Recognition of a helical surface of Cas2 by an antibody Fv

The target was Cas2 from Acidithiobacillaceae, a CRISPR-associated endonuclease from a family that helps acquire new spacers.

Target sequence: MSRLWMICYDINDSRRRRAIEQELQRYGDRVQKSVFECLLNPEQLRALRTNLLLFLDQEHDSIRYYPLCKRCQDKVCWQGIGNRPDTAEWHIM

Starting Fv: VH: QVQLLESGAELARPGASVKLSCKASGYDLTDEQAQWVRQRPGQGLEWIGAIDPGYGITRYSQKFKGKATLTADTSSSTASMQLSSLASEDSAVYYCARGPPPMGYWGQGTSVTVSS VL: DIQMTQSPSSLSASLGGKVTITCKANQDVEFYVAWYQHKPGKGPRLLIYYSDLLASGISSRFSGSGSGRDYSFSISNLEPEDAATYYCLQLGNLPFTFGGGTKLEIK

Predicted starting complex, target first:
């Protein structure tokens, strides 16, 4: 049901950027300055994308959503500061 | 059980302004989005705009920029829309909806009539 | 702006029957379509969202389908209280836009 999504954005206003970042934090973790990894089922993805529309300036901002298949999730590599993608559906902090 | 209480019917003259309000009853979220939609007599529904009071962000359909101004009072859970420079074509029923899309909670509508 | 072309504009059907209403977008809206019921003197009521998901508390007699640009909404086992105007709404891009509406009469 749920899939890991890498979500990357370029938002040209600090207020809109903070709004987008706060929404993304509901579903996942910031892994780089403008990159989140979010665990989303299809309904959550649709809700997230619709909610973010109010914060996007369609002429100046961009956001991209990349799905990671389960096979690919286990193969994610990193260098420097970072951790494996968190794919636990029941993990609550 | 959630109900949106919209302000009462308005009669206005051309060139005047009116302010419509929308308050949630039995609804505990003060920073929820508010969406505004209108229906002119004999016509379909039109989206006017939305406000997210938590982030202080408003968006408007281009047709309503300069006509509608959306505000919210987070302390009272009240969203408001001011319509300025009223003309006869602004006569309509105006609906508020609360919550993010898809908009599941709707008010009963406020009738605005602009006549000389 | 995304234009939603809703068909038919009006429809008459018998109790217990089935009707289908369509909306066609002038560009891809990626499943972000909702369907509303609207009766005079009341606010719109959400029936279907994200093309095919049934809203909370809504009868399974209502259903939706579609993807891309082409969306359908159906009511089965028609009841007298289904007489209303029905609207599609695209939620894929701003401004959000409604279809023109379909007035359903029950004979």
């Amino acid at each position: 049901m749920s899939r890991l999504w890498m979500i990357c954005y370029d938002i040209n206003d600090s207020r809109r950027r903070r709004a987008i970042e706060q929404e993304l934090q509901r579903y996942g973790d910031r892994v780089q300055k403008s990159v989140f990894e979010c665990l989303l089922n299809p309904e959550q993805l649709r809700a997230l994308r619709t909610n973010l529309l109010l914060f996007l300036d369609q002429e100046h901002d961009s956001i991209r959503y990349y799905p990671l298949c389960k096979r690919c999730q286990d193969k994610v590599c990193w260098q420097g500061i970072g951790n494996r993608p968190d794919t636990a559906e029941w993990h609550i902090m | 059980q959630v109900q949106l209480l919209e302000s009462g019917a308005e009669l206005a003259r051309p060139g005047a302004s009116v302010k419509l309000s929308c308050k949630a009853s039995g609804y505990d979220l003060t920073d929820e989005q508010a969406q505004w939609v209108r229906q002119r007599p004999g016509q379909g529904l039109e989206w006017i705009g939305a406000i997210d009071p938590g982030y202080g962000i408003t968006r408007y359909s281009q047709k309503f920029k300069g006509k509608a101004t959306l505000t919210a009072d987070t302390s009272s859970s009240t969203a408001s829309m001011q319509l300025s420079s009223l003309a006869s074509e602004d006569s309509a029923v105006y609906y508020c909806a609360r919550g993010p899309p898809p908009m599941g909670y709707w008010g009963q509508g406020t009738s605005v009539t602009v006549s000389s | 702006d995304i234009q939603m072309t809703q068909s038919p504009s009006s429809l008459s059907a018998s109790l217990g029957g089935k009707v289908t209403i369509t909306c066609k977008a002038n560009q891809d809206v990626e499943f972000y379509v909702a369907w509303y019921q609207h009766k005079p003197g009341k606010g719109p009521r959400l029936l279907i969202y994200y093309s095919d998901l049934l809203a909370s508390g809504i009868s399974s007699r209502f259903s939706g389908s579609g993807s891309g640009r082409d969306y359908s909404f159906s009511i089965s086992n028609l009841e007298p209280e289904d007489a209303a105007t029905y609207y599609c709404l695209q939620l894929g891009n701003l401004p959000f836009t409604f279809g023109g509406g379909t007035k359903l009469e029950i004979k």

The site was largely helical. One stretch ran from Arg15 to Glu23, and another from Arg46 through Thr50, Leu53, Leu54 and Phe55 into a loop containing Gln58. Numbering is sequential along each chain, and antibody residues are marked heavy or light. All structures and binding effects were predicted by computation, and none was measured. Each mutant was made from, and compared with, the best design so far, called the reference.

The first mutant combined light Leu91Phe and Asn93Ser in CDR-L3. The leucine had only grazed target Thr50 and Leu53, while the asparagine had hydrogen-bonded to Gln58. This binder was a stronger predicted hit than the starting Fv and became the reference. The phenylalanine packed against Thr50, and light Phe96 settled against Leu53. Fuller nonpolar packing probably outweighed the hydrogen bond that serine gave up.

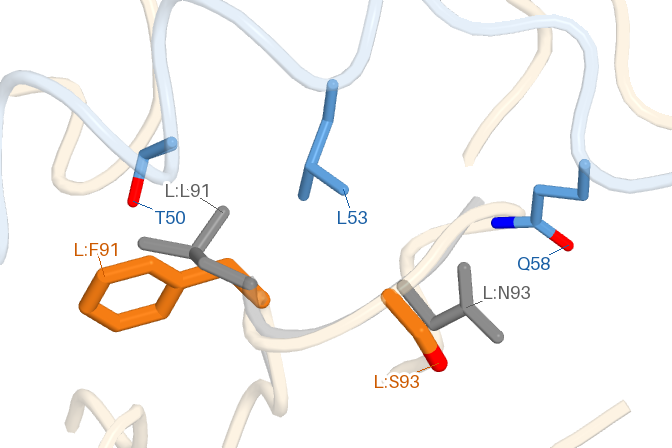
Light Leu91Phe and Asn93Ser near target Thr50, Leu53 and Gln58, with old side chains gray, new ones orange and target residues blue. Here and below, any dashes link polar atoms that lie close in one sampled model; the description keeps to bonds found in a majority of the models.

Heavy Arg59Lys was paired with light Tyr49Trp. The arginine had lain against target Leu54 and hydrogen-bonded to the backbone of Leu54 and Leu56, close to the like charge of Arg16; the framework tyrosine had brushed Glu43. The pair was judged a loss for predicted binding. Lysine kept only the Leu56 hydrogen bond, perhaps because its amine could not span the backbone as a guanidinium group could. Tryptophan made little contact, and neighboring light Tyr50 lost its bond to the Ala47 backbone.

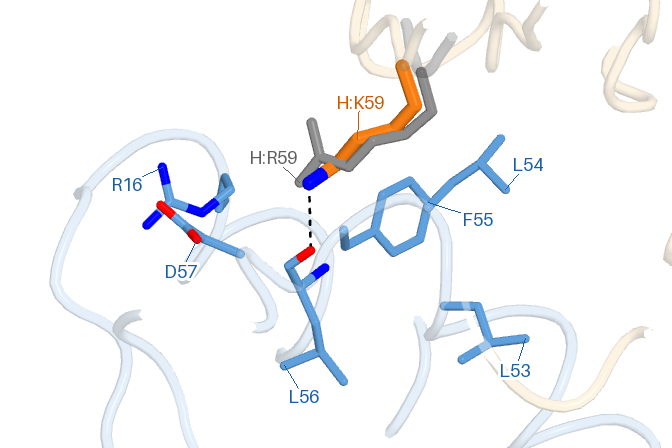
Heavy Arg59Lys with target Arg16, Leu54 and Leu56.

Light Phe91Met and Leu94Met altered the residues covering target Thr50 and the Leu53–Leu54 pair, respectively. Computed affinity turned out about the same, and the reference stood. Methionine at light 94 still covered both leucines, as expected of a similarly nonpolar side chain. At light 91 it made only slight contact, possibly offset by new packing from heavy Ile57 and Pro100.

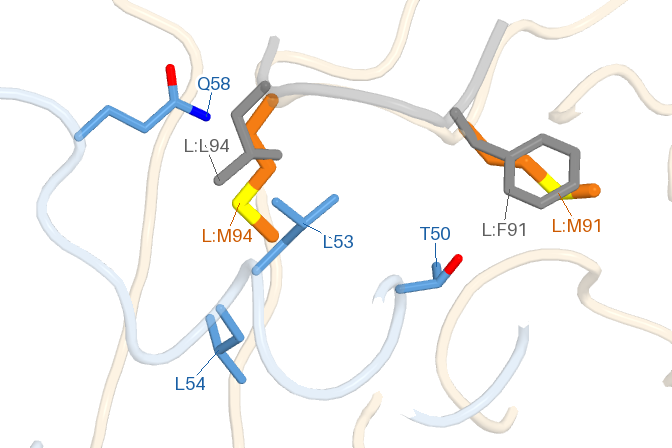
Light Leu94Met and Phe91Met with target Thr50, Leu53 and Leu54.

Light Tyr50Trp was combined with Leu94Ser. The tyrosine had rested on target Arg46 and hydrogen-bonded to the Ala47 backbone, and the leucine had covered Leu53 and Leu54. The mutant was a weaker predicted hit than the reference. Tryptophan spread across Glu43, Arg46 and Ala47 without the hydrogen bond, while serine retained only a backbone bond to Gln58. Uncovering the target leucines was a likely cost.

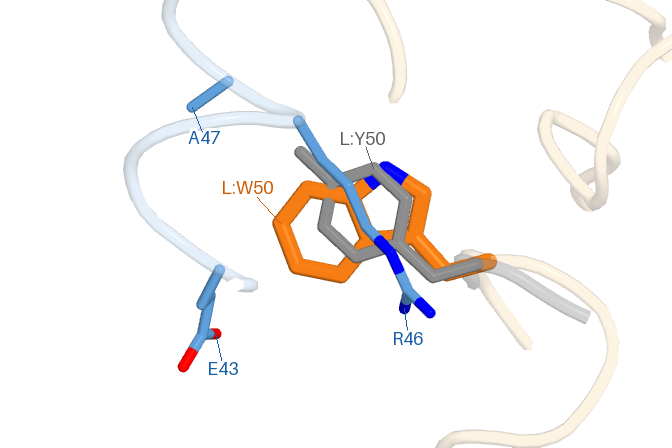
Light Tyr50Trp with target Glu43, Arg46 and Ala47.

Heavy Gln33Phe accompanied light Glu30Pro. The glutamine had contacted target Leu54 and hydrogen-bonded to the Asn51 backbone; the glutamate had formed a salt bridge with Arg49. In the model, this was a large loss for binding. Phenylalanine reached Leu54 and Phe55, but heavy Tyr55 shifted away from target Phe55 and Glu23, and proline made no lasting contact. Crowding by the new ring and loss of the salt bridge may both have contributed.

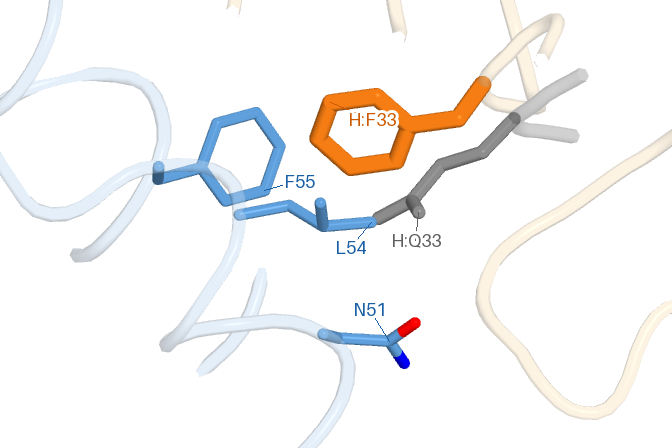
Heavy Gln33Phe with target Asn51, Leu54 and Phe55.

Light Tyr32Gln and Leu53Asp replaced a ring lying against target Arg46 and Arg49 and a leucine that scarcely reached Arg46. Predicted affinity was essentially unchanged, and neither mutation was kept. Glutamine lost the ring's contacts, while aspartate formed a salt bridge with Arg46. The new charge pair may have compensated for the lost packing.

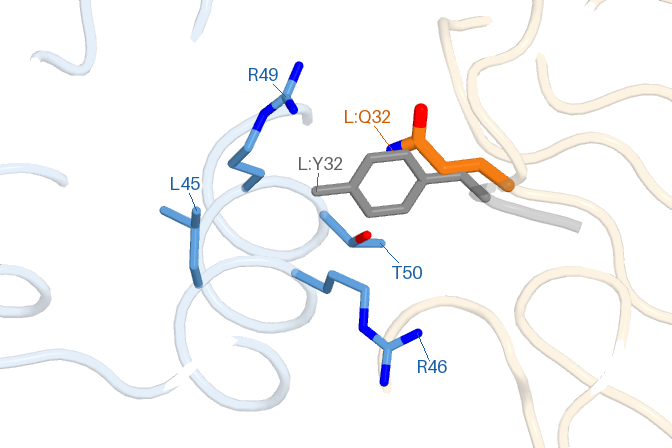
Light Tyr32Gln with target Arg46 and Arg49.

Light Tyr50Glu and Leu94Gln changed the tyrosine at target Arg46 and Ala47 and the leucine over Leu53 and Leu54. This binder was predicted to be a far weaker hit. Glutamate formed a salt bridge with Arg46, but glutamine hardly engaged the leucines, and light Phe96 also left Leu53. The added charge pair apparently could not make up for the lost ring and nonpolar cover.

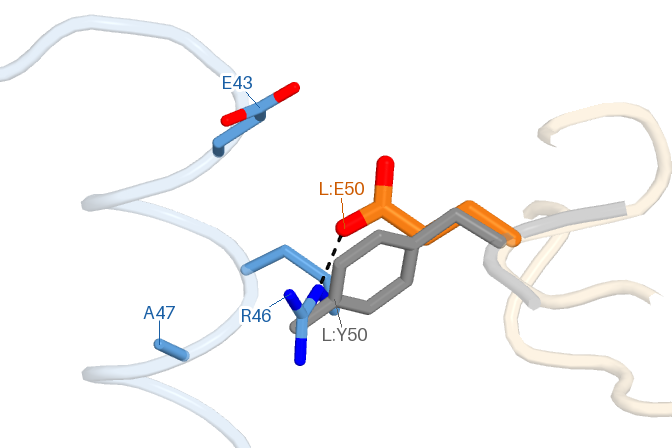
Light Tyr50Glu with target Glu43, Arg46 and Ala47.

Heavy Pro101Ile was joined to light Tyr50Arg. The CDR-H3 proline had sat against target Thr50, and the tyrosine against Arg46. The calculations pointed to a severe loss for binding. No reliable binding arrangement emerged, so contacts could not explain the result. Repulsion between the new arginine and Arg46 was one possibility.

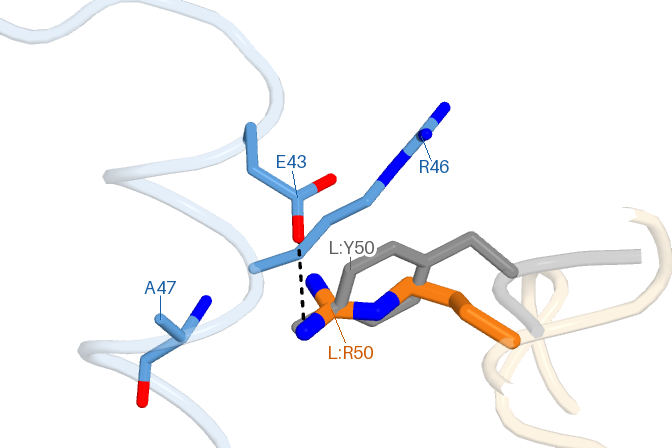
Light Tyr50Arg with target Glu43, Arg46 and Ala47.

Heavy Asp52Tyr and light Glu30Asp changed the aspartate touching target Phe55 and the glutamate paired with Arg49. Modelled affinity came out lower. Tyrosine kept the Phe55 contact and added a hydrogen bond to Glu23, and the shorter acid still reached Arg49. Heavy Pro101 lost its hold on Thr50, but the contacts otherwise offered little explanation.

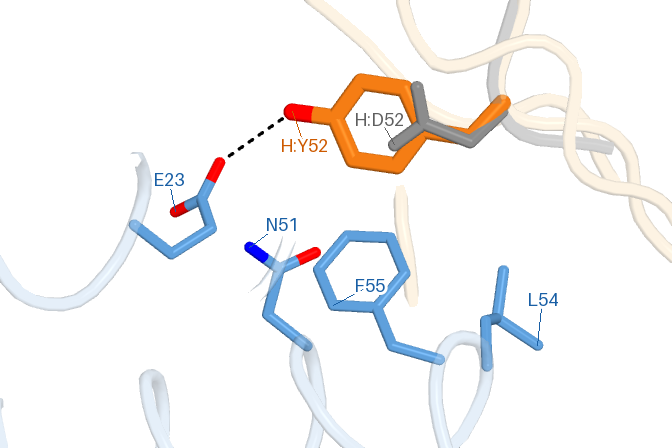
Heavy Asp52Tyr with target Glu23 and Phe55.

Heavy Arg59Glu was tested with light Tyr32Val. The arginine had bonded to the target backbone near Arg16, and the tyrosine had lain against Arg46 and Arg49. The mutant was a weaker computed hit than the reference. Glutamate made a salt bridge with Arg16 but lost the backbone bonds, and valine merely brushed Thr50. Those bonds and the ring's packing together seemed worth more than the charge match.

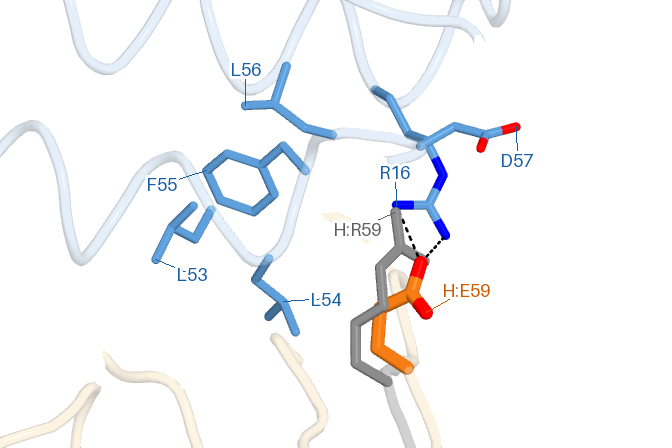
Heavy Arg59Glu with target Arg16, Leu54 and Leu56.

Heavy Gln33Ala and Pro101Tyr replaced the glutamine at target Asn51 and Leu54 and the proline at Thr50. The combination counted as a predicted loss for binding. Alanine scarcely reached Leu54, tyrosine only skimmed Glu43, and heavy Tyr55 again moved off target Phe55 and Glu23. Since that shift had also accompanied heavy Gln33Phe, the glutamine may have helped position CDR-H2.

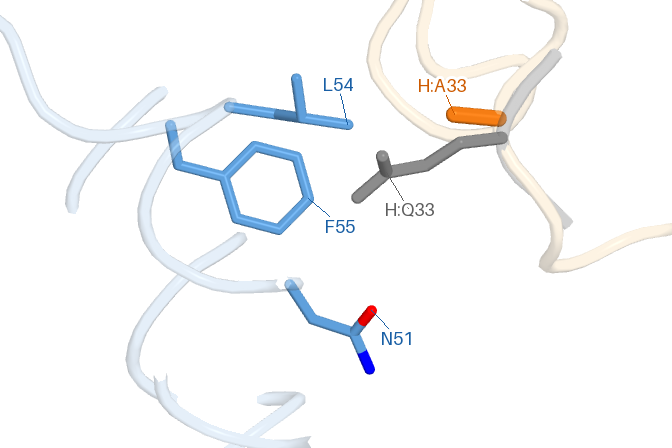
Heavy Gln33Ala with target Asn51, Leu54 and Phe55.

Heavy Asp52Thr and Tyr55His both fell in CDR-H2. Both original residues had touched target Phe55; the tyrosine had also covered Ala19 and Gln22 and hydrogen-bonded to Glu23. Predicted affinity turned out lower. Threonine kept the Phe55 contact, while histidine touched Ala19 and Phe55 and bonded to Gln22 instead of Glu23. Its shorter reach may have mattered, though heavy Gln33 and light Phe96 also lost contacts.

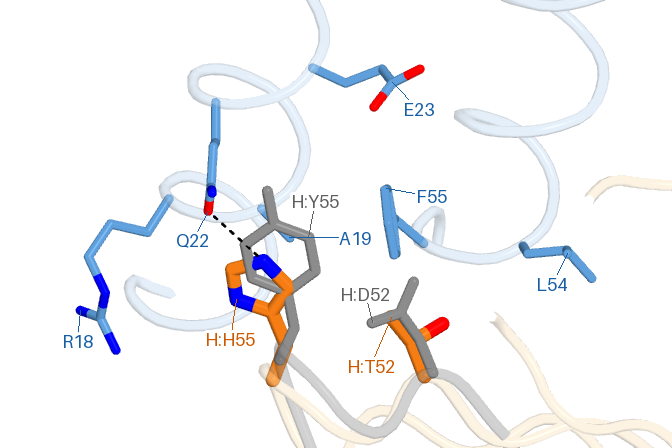
Heavy Tyr55His and Asp52Thr with target Ala19, Gln22, Glu23 and Phe55.

Light Tyr49Phe and Tyr50Ser changed adjacent tyrosines, one at the fringe near target Glu43, the other against Arg46 and the Ala47 backbone. This binder was a weaker hit in the predictions. Phenylalanine made no persistent contact, and serine touched and hydrogen-bonded to Arg46 but lost Ala47. A small polar residue was probably a poor substitute for a ring that could also reach the backbone.

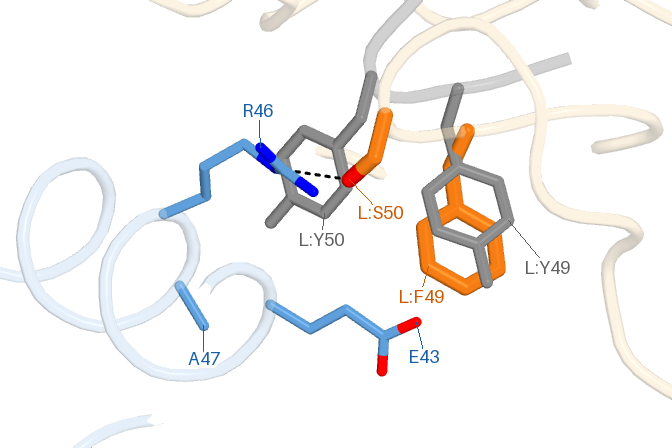
Light Tyr50Ser and Tyr49Phe with target Glu43, Arg46 and Ala47.

Light Glu30Val and Tyr50Trp replaced the partners of target Arg49 and Arg46, respectively. The modelled effect was a loss for binding. Valine lost the salt bridge, tryptophan rested on Arg46 without the Ala47 hydrogen bond, and light Tyr32 slipped off Arg46. A looser grip on the two arginines was the likely cause.

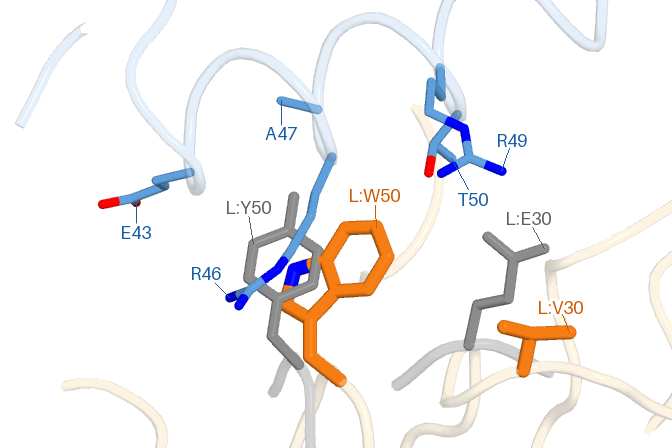
Light Tyr50Trp and Glu30Val with target Arg46, Ala47 and Arg49.

Heavy Asp31Asn and Tyr55Lys changed a residue with no steady target contact and the tyrosine spanning target Ala19, Gln22, Glu23 and Phe55. Computed affinity remained about level, and the reference was retained. Asparagine stayed clear of the target. Lysine lay against Ala19 and Phe55 and formed a salt bridge with Glu23, suggesting that a long chain with a hydrogen-bonding tip could stand in for tyrosine.

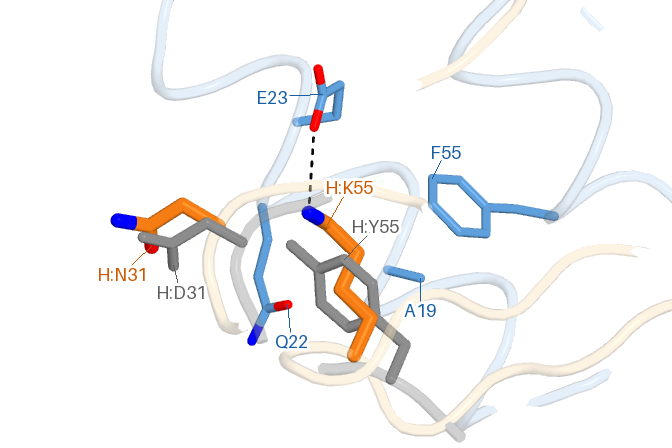
Heavy Tyr55Lys and Asp31Asn with target Ala19, Glu23 and Phe55.

Light Phe31Gly was combined with Gly92Tyr. The phenylalanine had made no lasting target contact, and the glycine had only approached target Leu53. The mutant was a stronger predicted hit and became the reference. The new tyrosine lightly touched Arg49 and Leu53, the new glycine made no steady contact, and heavy Tyr55 gained a hydrogen bond to Gln22. These small changes did not clearly explain the gain.

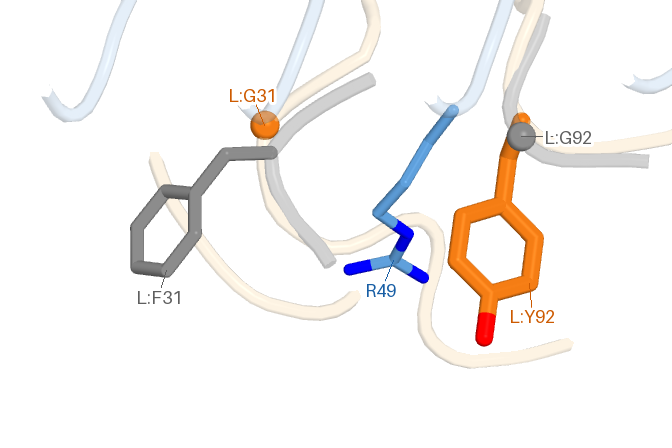
Light Gly92Tyr and Phe31Gly with target Arg49.

Heavy Pro101Thr and light Phe96Leu altered residues resting on target Thr50 and Leu53, respectively. The pair was a predicted gain for binding, and both were carried forward. Threonine kept the Thr50 contact, while leucine only grazed Leu53. Light Tyr50 now hydrogen-bonded to Thr50 and light Leu94 gained packing on Leu54, although heavy Gln33 and Tyr55 lost bonds to Asn51 and Gln22. The changes may have let the loops seat better, but their effects could not be separated.

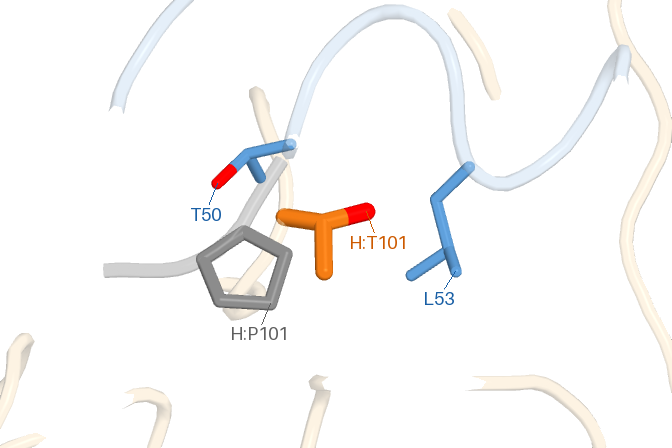
Heavy Pro101Thr with target Thr50 and Leu53.

Heavy Ile57Trp was paired with light Tyr50Glu. The isoleucine had nestled against target Arg15, Arg16 and Phe55, and the tyrosine had covered Arg46 while bonding to Thr50. Predicted affinity fell sharply. The complex could not be modelled with confidence, leaving no contacts to interpret. Tryptophan may have been too bulky, but light Tyr50Glu had already appeared in another large loss.

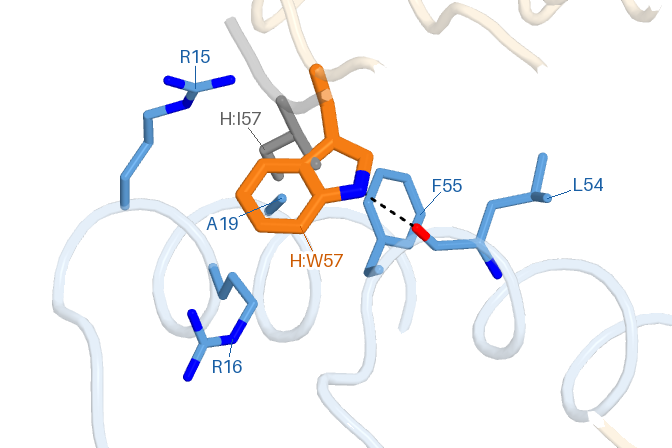
Heavy Ile57Trp with target Arg15, Arg16 and Phe55.

The best design overall carried heavy Pro101Thr and light Phe31Gly, Leu91Phe, Gly92Tyr, Asn93Ser and Phe96Leu. It was predicted to bind far better than the starting Fv, with a confidently modelled interface.

Final Fv: VH: QVQLLESGAELARPGASVKLSCKASGYDLTDEQAQWVRQRPGQGLEWIGAIDPGYGITRYSQKFKGKATLTADTSSSTASMQLSSLASEDSAVYYCARGPTPMGYWGQGTSVTVSS VL: DIQMTQSPSSLSASLGGKVTITCKANQDVEGYVAWYQHKPGKGPRLLIYYSDLLASGISSRFSGSGSGRDYSFSISNLEPEDAATYYCLQFYSLPLTFGGGTKLEIK

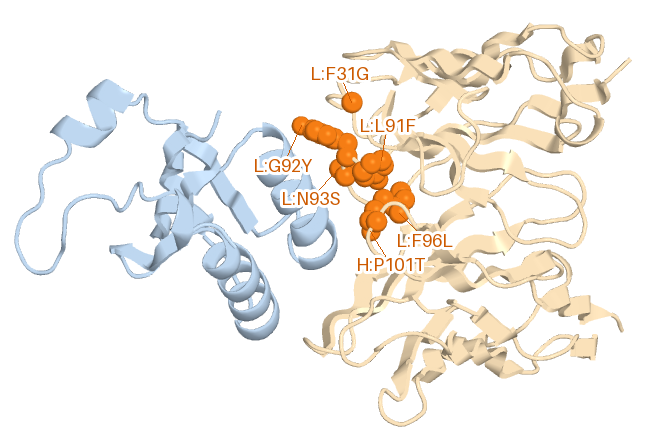
The final complex, with the target pale blue, the Fv pale orange and side chains that differ from the start shown as orange spheres.

Because mutations came in pairs, the preferences at single positions remained inferences. The predictions favored close cover of target Thr50, Leu53, Leu54 and Phe55. Phenylalanine at light 91 and a compact threonine at heavy 101 suited Thr50, while light 94 called for a nonpolar residue, leucine or methionine, over the leucines. Heavy Gln33, Ala50, Asp52 and Ile57 completed the cover of Leu54 and Phe55.

Around this patch, the predictions favored arginine at heavy 59 to bind the target backbone, tyrosine or lysine at heavy 55 to lie across Ala19 and Phe55, and glutamate at light 30 opposite Arg49. Tyrosine at light 32 covered Arg46 and Arg49, and its loss was tolerated only alongside a new salt bridge to Arg46. Tyrosine at light 50 supplied both packing and a hydrogen bond, and every mutant that replaced it fared worse. The predictions argued against polar residues at light 94, bulkier residues than threonine at heavy 101, and giving up light Tyr50 or heavy Arg59 merely to place an acid beside a target arginine.